Changing a nanobody against an NTF2 fold immunity protein, one step at a time

The target is the NTF2 fold immunity protein of a polymorphic toxin system component, from Weeksellaceae.

Target sequence: MKKVIQIFILLFFTNTFCQTKSPELARARKFVEISLNNETLHNVIVKKTRNHLFDKRTIIGIAESALFQIYGKANIIKQKPYKTYRVNNFWLIEGSQKKNEIGGVFQIIIDDRTGEIKRMTHGK

Starting nanobody: QVQLVETGGGLVQAGGSLRLSCAASGRTISNAIMAWFRQAPGTEREFVALINGYGNAFYADSVKGRFVISRDNDKNMAYLQMNSLKSEDTAIYYCGAMFFTRVSRGHVYRGRDYWGQGTQVTVSS

Nothing here is measured: the structures are modelled, and each verdict on binding is a computational call that rests on how a structure prediction model scored the interface. Residues are numbered straight along each chain, so the nanobody numbers are not those of an antibody scheme.

1. The first change is Y to D at position 109, in the nanobody's CDR3, and it ranks worse than the starting design. In the starting model, Y109 lies against the target's I70, Y71 and M120, and its backbone pairs with that of M120. With D109 the model no longer settles on a placement it trusts. A likely reason is that aspartate is small and charged, and so a poor substitute for an aromatic ring among largely hydrophobic neighbours. The starting design stays the best design so far.

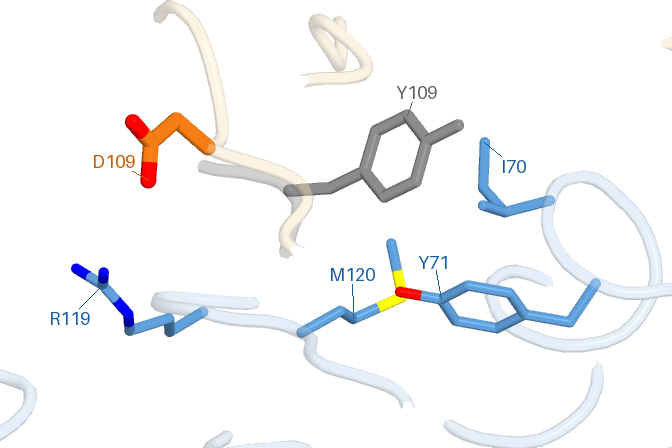
Y109D in close-up, with the old side chain in gray, the new one in orange and the target's I70, Y71, R119 and M120 in blue. Dashes in these pictures mark polar contacts in a single prediction; the text counts only contacts that most of the models share.

2. Next comes I to S at position 33, in CDR1. The modelled interface deteriorates badly. I33 rests on the target's A66, a small helix residue, and that is its only listed contact. The serine variant gets no dependable placement, so we can't say what S33 would touch. Serine is both smaller and more polar than isoleucine, and the likely cost is the loss of hydrophobic contact with A66. I33 stays.

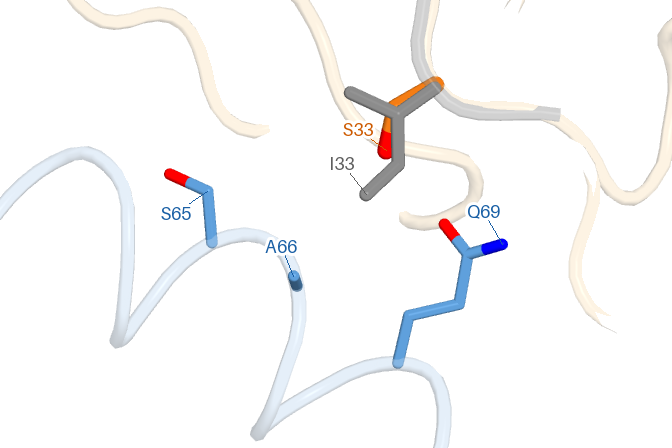
I33S laid onto the earlier design's pose, with the target's S65, A66 and Q69.

3. Now N to L at position 52, in CDR2. This change is predicted to weaken binding. The side chain of N52 hydrogen-bonds to the backbone of the target's S65 and also touches that residue. Leucine is similar in size but cannot form a hydrogen bond through its side chain, which probably explains the loss, although the model offers no reliable pose for L52 to confirm it. The asparagine is kept.

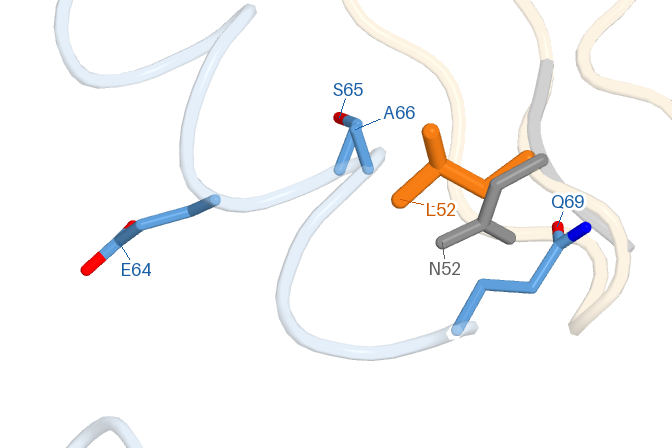
N52L laid onto the earlier design's pose, with the target's E64, S65, A66 and Q69.

4. At position 100, in CDR3, F becomes Y, and the variant ranks worse. F100 sits against two hydrophobic strand residues of the target, I117 and M120. Tyrosine keeps the ring and adds a hydroxyl group, and the model is left without a convincing placement. One plausible reading is that the polar hydroxyl is unwelcome beside such hydrophobic neighbours. The best design so far still carries F100.

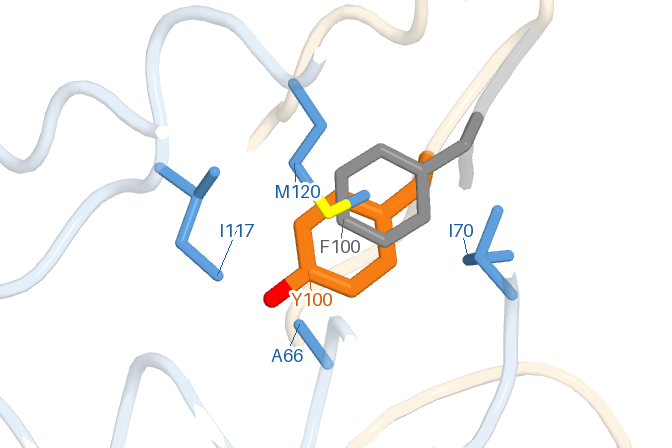
F100Y in close-up, with the target's A66, I70, I117 and M120.

5. We return to position 33 in CDR1, this time changing I to A. The prediction is again a large loss. Alanine, unlike serine, is nonpolar, so polarity cannot be the whole story at this position. What the two variants share is a small side chain, and neither seems able to replace the contact that I33 makes with the target's A66. Once more there is no trustworthy pose to inspect. I33 stays.

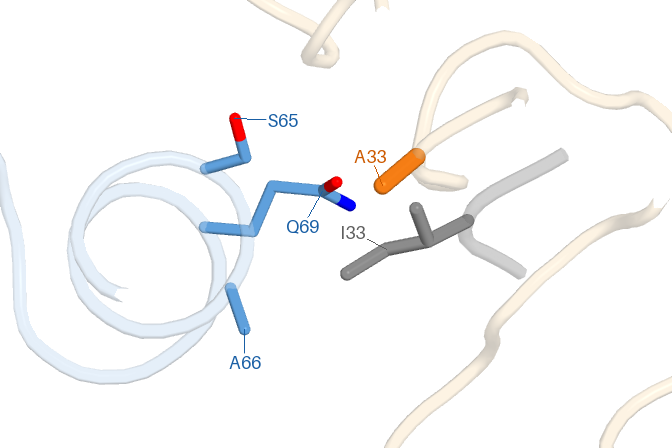
I33A in close-up, with the target's S65, A66 and Q69.

6. Position 100 in CDR3 comes up again, now as F to I, and the modelled interface improves. F100 touched the target's I117 and M120; I100 turns to A66 and I70 on the helix instead, and the whole pose shifts. Around it, M98 gains contact with E116, N31 gains contact with Q69, and N52 bonds to S65 in a different way. I33 loses its contact with A66, and G53 its backbone bond to Q69. Perhaps the smaller, branched side chain suits the space better than a ring, but with so much moving, that is only an inference. I100 is carried forward.

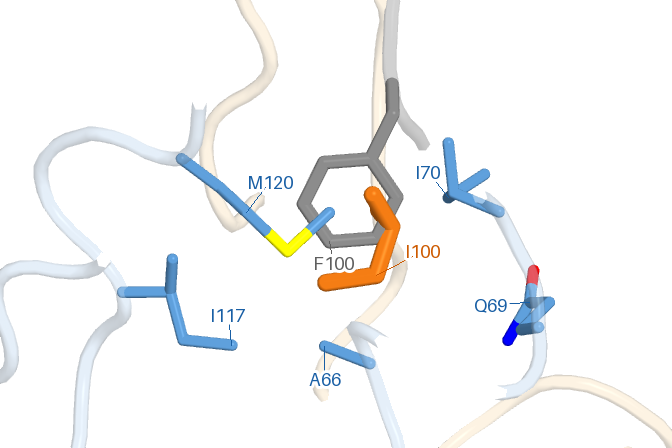
F100I in close-up, with the target's A66, Q69, I70, I117 and M120.

7. In CDR1, N becomes S at position 31. This one is predicted to be harmless: the variant ranks about level with the best design so far. N31 makes a hydrogen bond to the target's Q69 through its backbone, and its side chain also touches Q69. S31 keeps the backbone bond and loses the side-chain contact. Since the bond doesn't depend on the side chain, it is reasonable that the swap matters little. With no gain to show, the change is not adopted, and N31 remains.

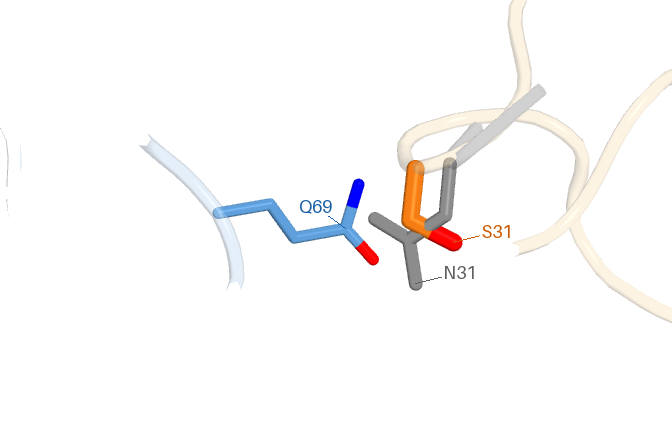
N31S in close-up, with the target's Q69.

8. H to G at position 107, in CDR3, is the next change, and it is predicted to strengthen binding. H107 gives a backbone hydrogen bond to the target's Y71. G107 loses that bond and is left with only loose contact with Y71, M120 and T121. Elsewhere, R110 gains contact with K118. The direct contacts at 107 therefore do not explain the gain. Glycine has no side chain and is unusually flexible, so it may let the loop settle more favourably, but that is a guess. G107 joins I100 in the best design so far.

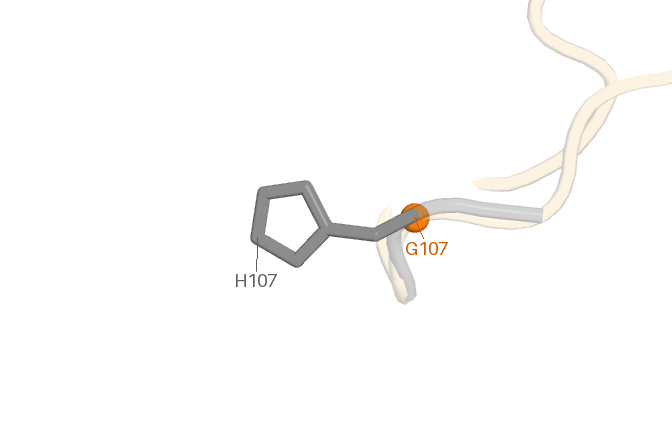
H107G in close-up, where no target residue is close enough to be drawn.

9. Position 110, also in CDR3, goes from R to G, and the variant ranks far worse. In the best design so far, the side chain of R110 forms a salt bridge with the target's E39, hydrogen-bonds to the backbone of K118 and lies against K118 as well. G110 has only faint contact with I117 and K118. Some contacts return elsewhere, including I33 on A66, yet they do not make up the difference. The simplest inference is that glycine has no side chain to do arginine's work. R110 stays.

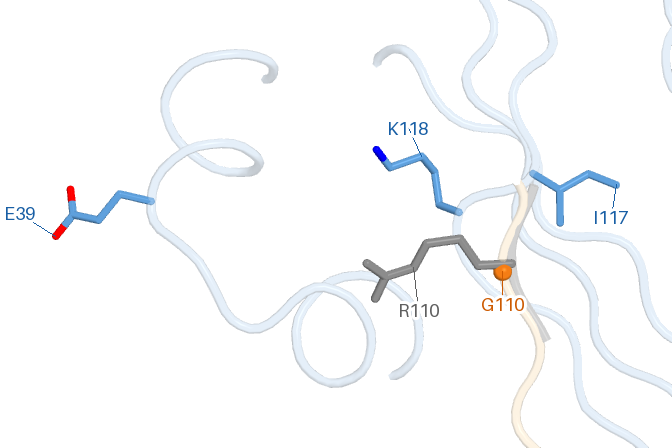
R110G in close-up, with the target's E39, I117 and K118.

10. The same arginine is now replaced by F, and again binding is predicted to weaken a great deal. Phenylalanine brings bulk, which glycine lacked, but no charge to pair with the target's E39 and no side-chain group to bond with the backbone of K118. Size alone, it seems, cannot stand in for arginine here. The model finds no pose for F110 that it trusts, so its actual surroundings remain unknown. R110 is retained.

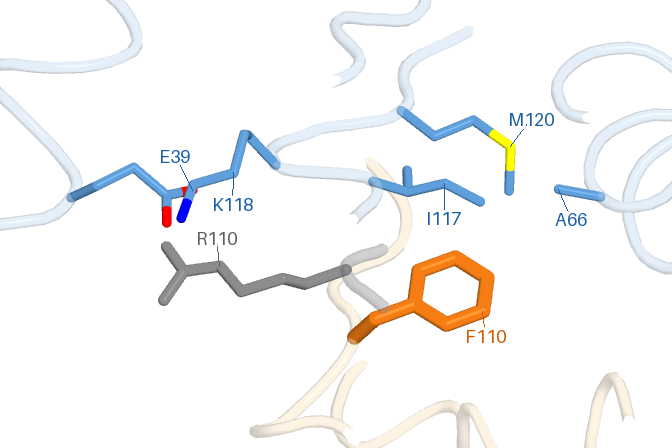
R110F in close-up, with the target's E39, A66, I117, K118 and M120.

11. A third change at position 110 is R to K. It is predicted to be harmful, though less so than glycine or phenylalanine. K110 keeps the positive charge and the salt bridge with the target's E39, but the bond to the backbone of K118 and the contact with K118 are gone. F58 picks up contact with R57, which does not rescue the ranking. So charge appears to be part of what arginine offers, and its larger, hydrogen-bonding end group the rest. The best design so far is unchanged.

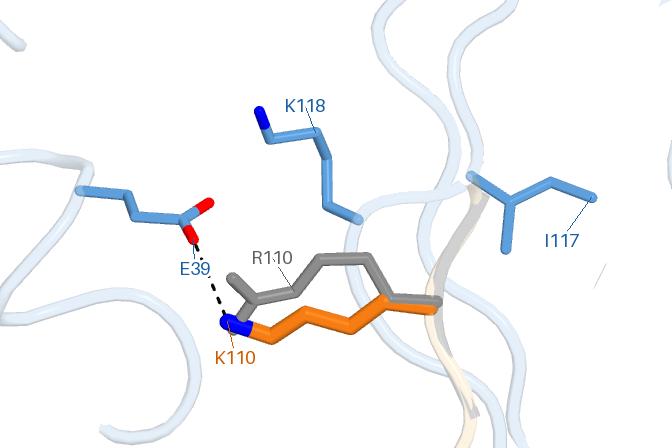
R110K in close-up, with the target's E39, I117 and K118.

12. What happens if position 100 goes back, I to F, now that G107 is in place? The modelled interface deteriorates sharply. Oddly, F100 touches more of the target than I100 does: A66 and I70 as before, plus I117 and M120. But the pose shifts, and M98 loses E116 while Y54 loses F68. A count of contacts would have misled us. The bulkier ring may force a less favourable arrangement, which would agree with the earlier result at this position. I100 is kept.

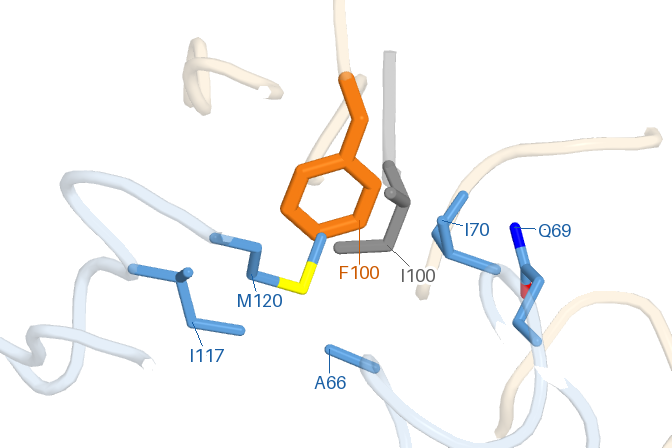
I100F in close-up, with the target's A66, Q69, I70, I117 and M120.

13. Back in CDR2, N becomes H at position 52, and the variant ranks worse. N52 both touches the target's S65 and hydrogen-bonds to it; H52 keeps the touch and loses the bond. Histidine can form hydrogen bonds, so polarity by itself is not enough. Its ring is larger and differently shaped than asparagine's short amide, and it probably fails to present a suitable group to S65. F58 again gains R57, without visible benefit. N52 stays.

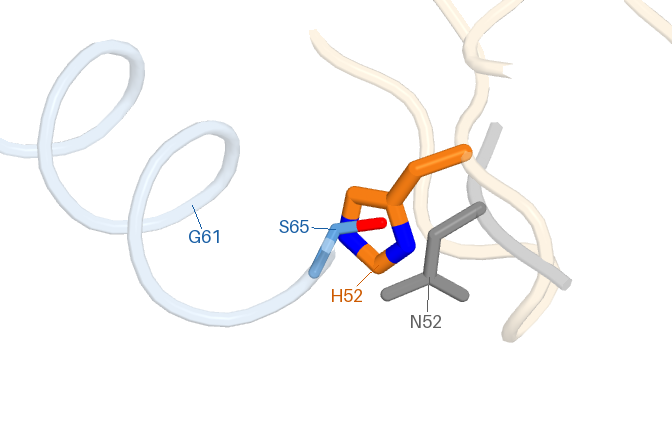
N52H in close-up, with the target's G61 and S65.

14. At position 98, in CDR3, M gives way to E, with no real effect on the ranking. M98 lies against the target's E116 and I117. E98 touches the same pair and adds a side-chain hydrogen bond to the backbone of I117. It also brings a negative charge next to E116, so the new bond and the repulsion may roughly cancel. Several contacts shift elsewhere, among them the loss of N52's bond to S65. M98 remains in the best design so far.

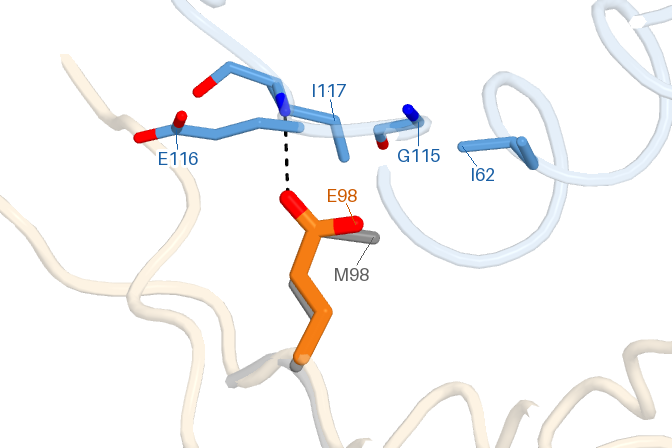
M98E in close-up, with the target's I62, G115, E116 and I117.

15. Position 58, in CDR2, is changed from F to W, and the prediction barely moves. F58 lies against the target's T58 and G61, and W58 lies against the same two residues. Both side chains are large, aromatic and mostly hydrophobic, so it makes sense that one can replace the other. The extra size of tryptophan brings no new listed contact. F58 is kept.

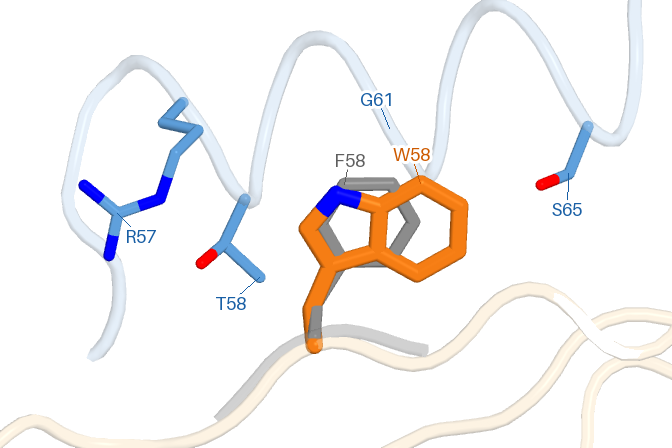
F58W in close-up, with the target's R57, T58, G61 and S65.

16. Finally, D to I at position 113, near the end of CDR3. The modelled interface improves. D113 held a negative charge close to the target's E116, which is also negative. I113 touches G115 and E116, and its backbone hydrogen-bonds to E116. Removing the like charge is the likeliest reason, but I33 also regains A66 and G53 its backbone bond to Q69, so the gain may not be purely local. I113 is carried forward.

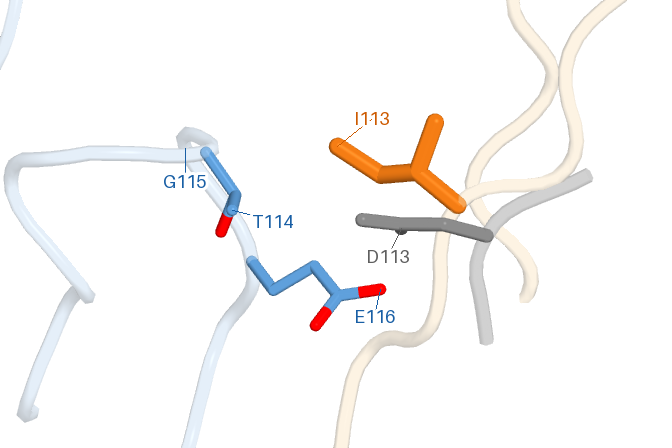
D113I in close-up, with the target's T114, G115 and E116.

The best design overall is therefore the starting nanobody with F100I, H107G and D113I. It is predicted to bind far better than the start, and the model is confident of its interface.

Final nanobody: QVQLVETGGGLVQAGGSLRLSCAASGRTISNAIMAWFRQAPGTEREFVALINGYGNAFYADSVKGRFVISRDNDKNMAYLQMNSLKSEDTAIYYCGAMFITRVSRGGVYRGRIYWGQGTQVTVSS

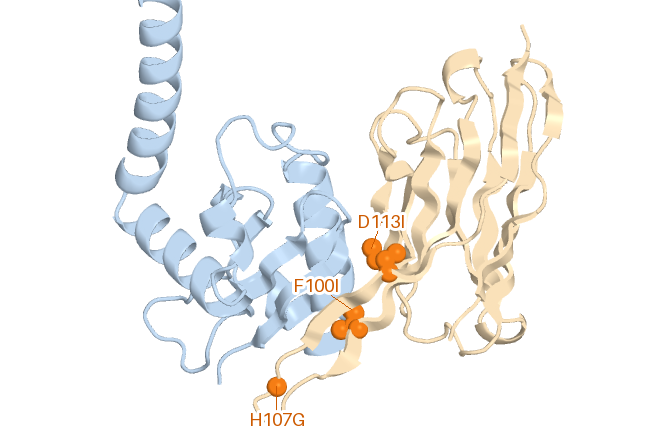
The whole final complex, with the target in pale blue, the nanobody in pale orange and the side chains that differ from the start as orange spheres.

What does this target want from a binder? The predictions favor a hydrophobic side chain larger than alanine at position 33, facing A66, and asparagine at position 52, where leucine and histidine both fall short beside S65. At position 100 they favor isoleucine over either aromatic tried, close to A66 and I70. Position 109 should keep its tyrosine rather than take an aspartate; no other residue was tested there.

Position 110 calls for arginine. Lysine is the least harmful substitute, while glycine and phenylalanine cost far more. One doubt remains: in the final model R110 still bonds to the backbone of K118, but the salt bridge with E39 is no longer listed, so the bond to K118 may be the steadier part of its role.

Near E116, an isoleucine at position 113 is preferred to an aspartate. That is no blanket rule against negative charge, since glutamate at position 98 is tolerated. Glycine at 107 is favored over histidine for reasons the contacts leave open. Positions 31 and 58 are more forgiving, at least of serine and tryptophan respectively. The things to avoid are shrinking position 33, losing the arginine at 110, and assuming that more contacts must mean a better interface.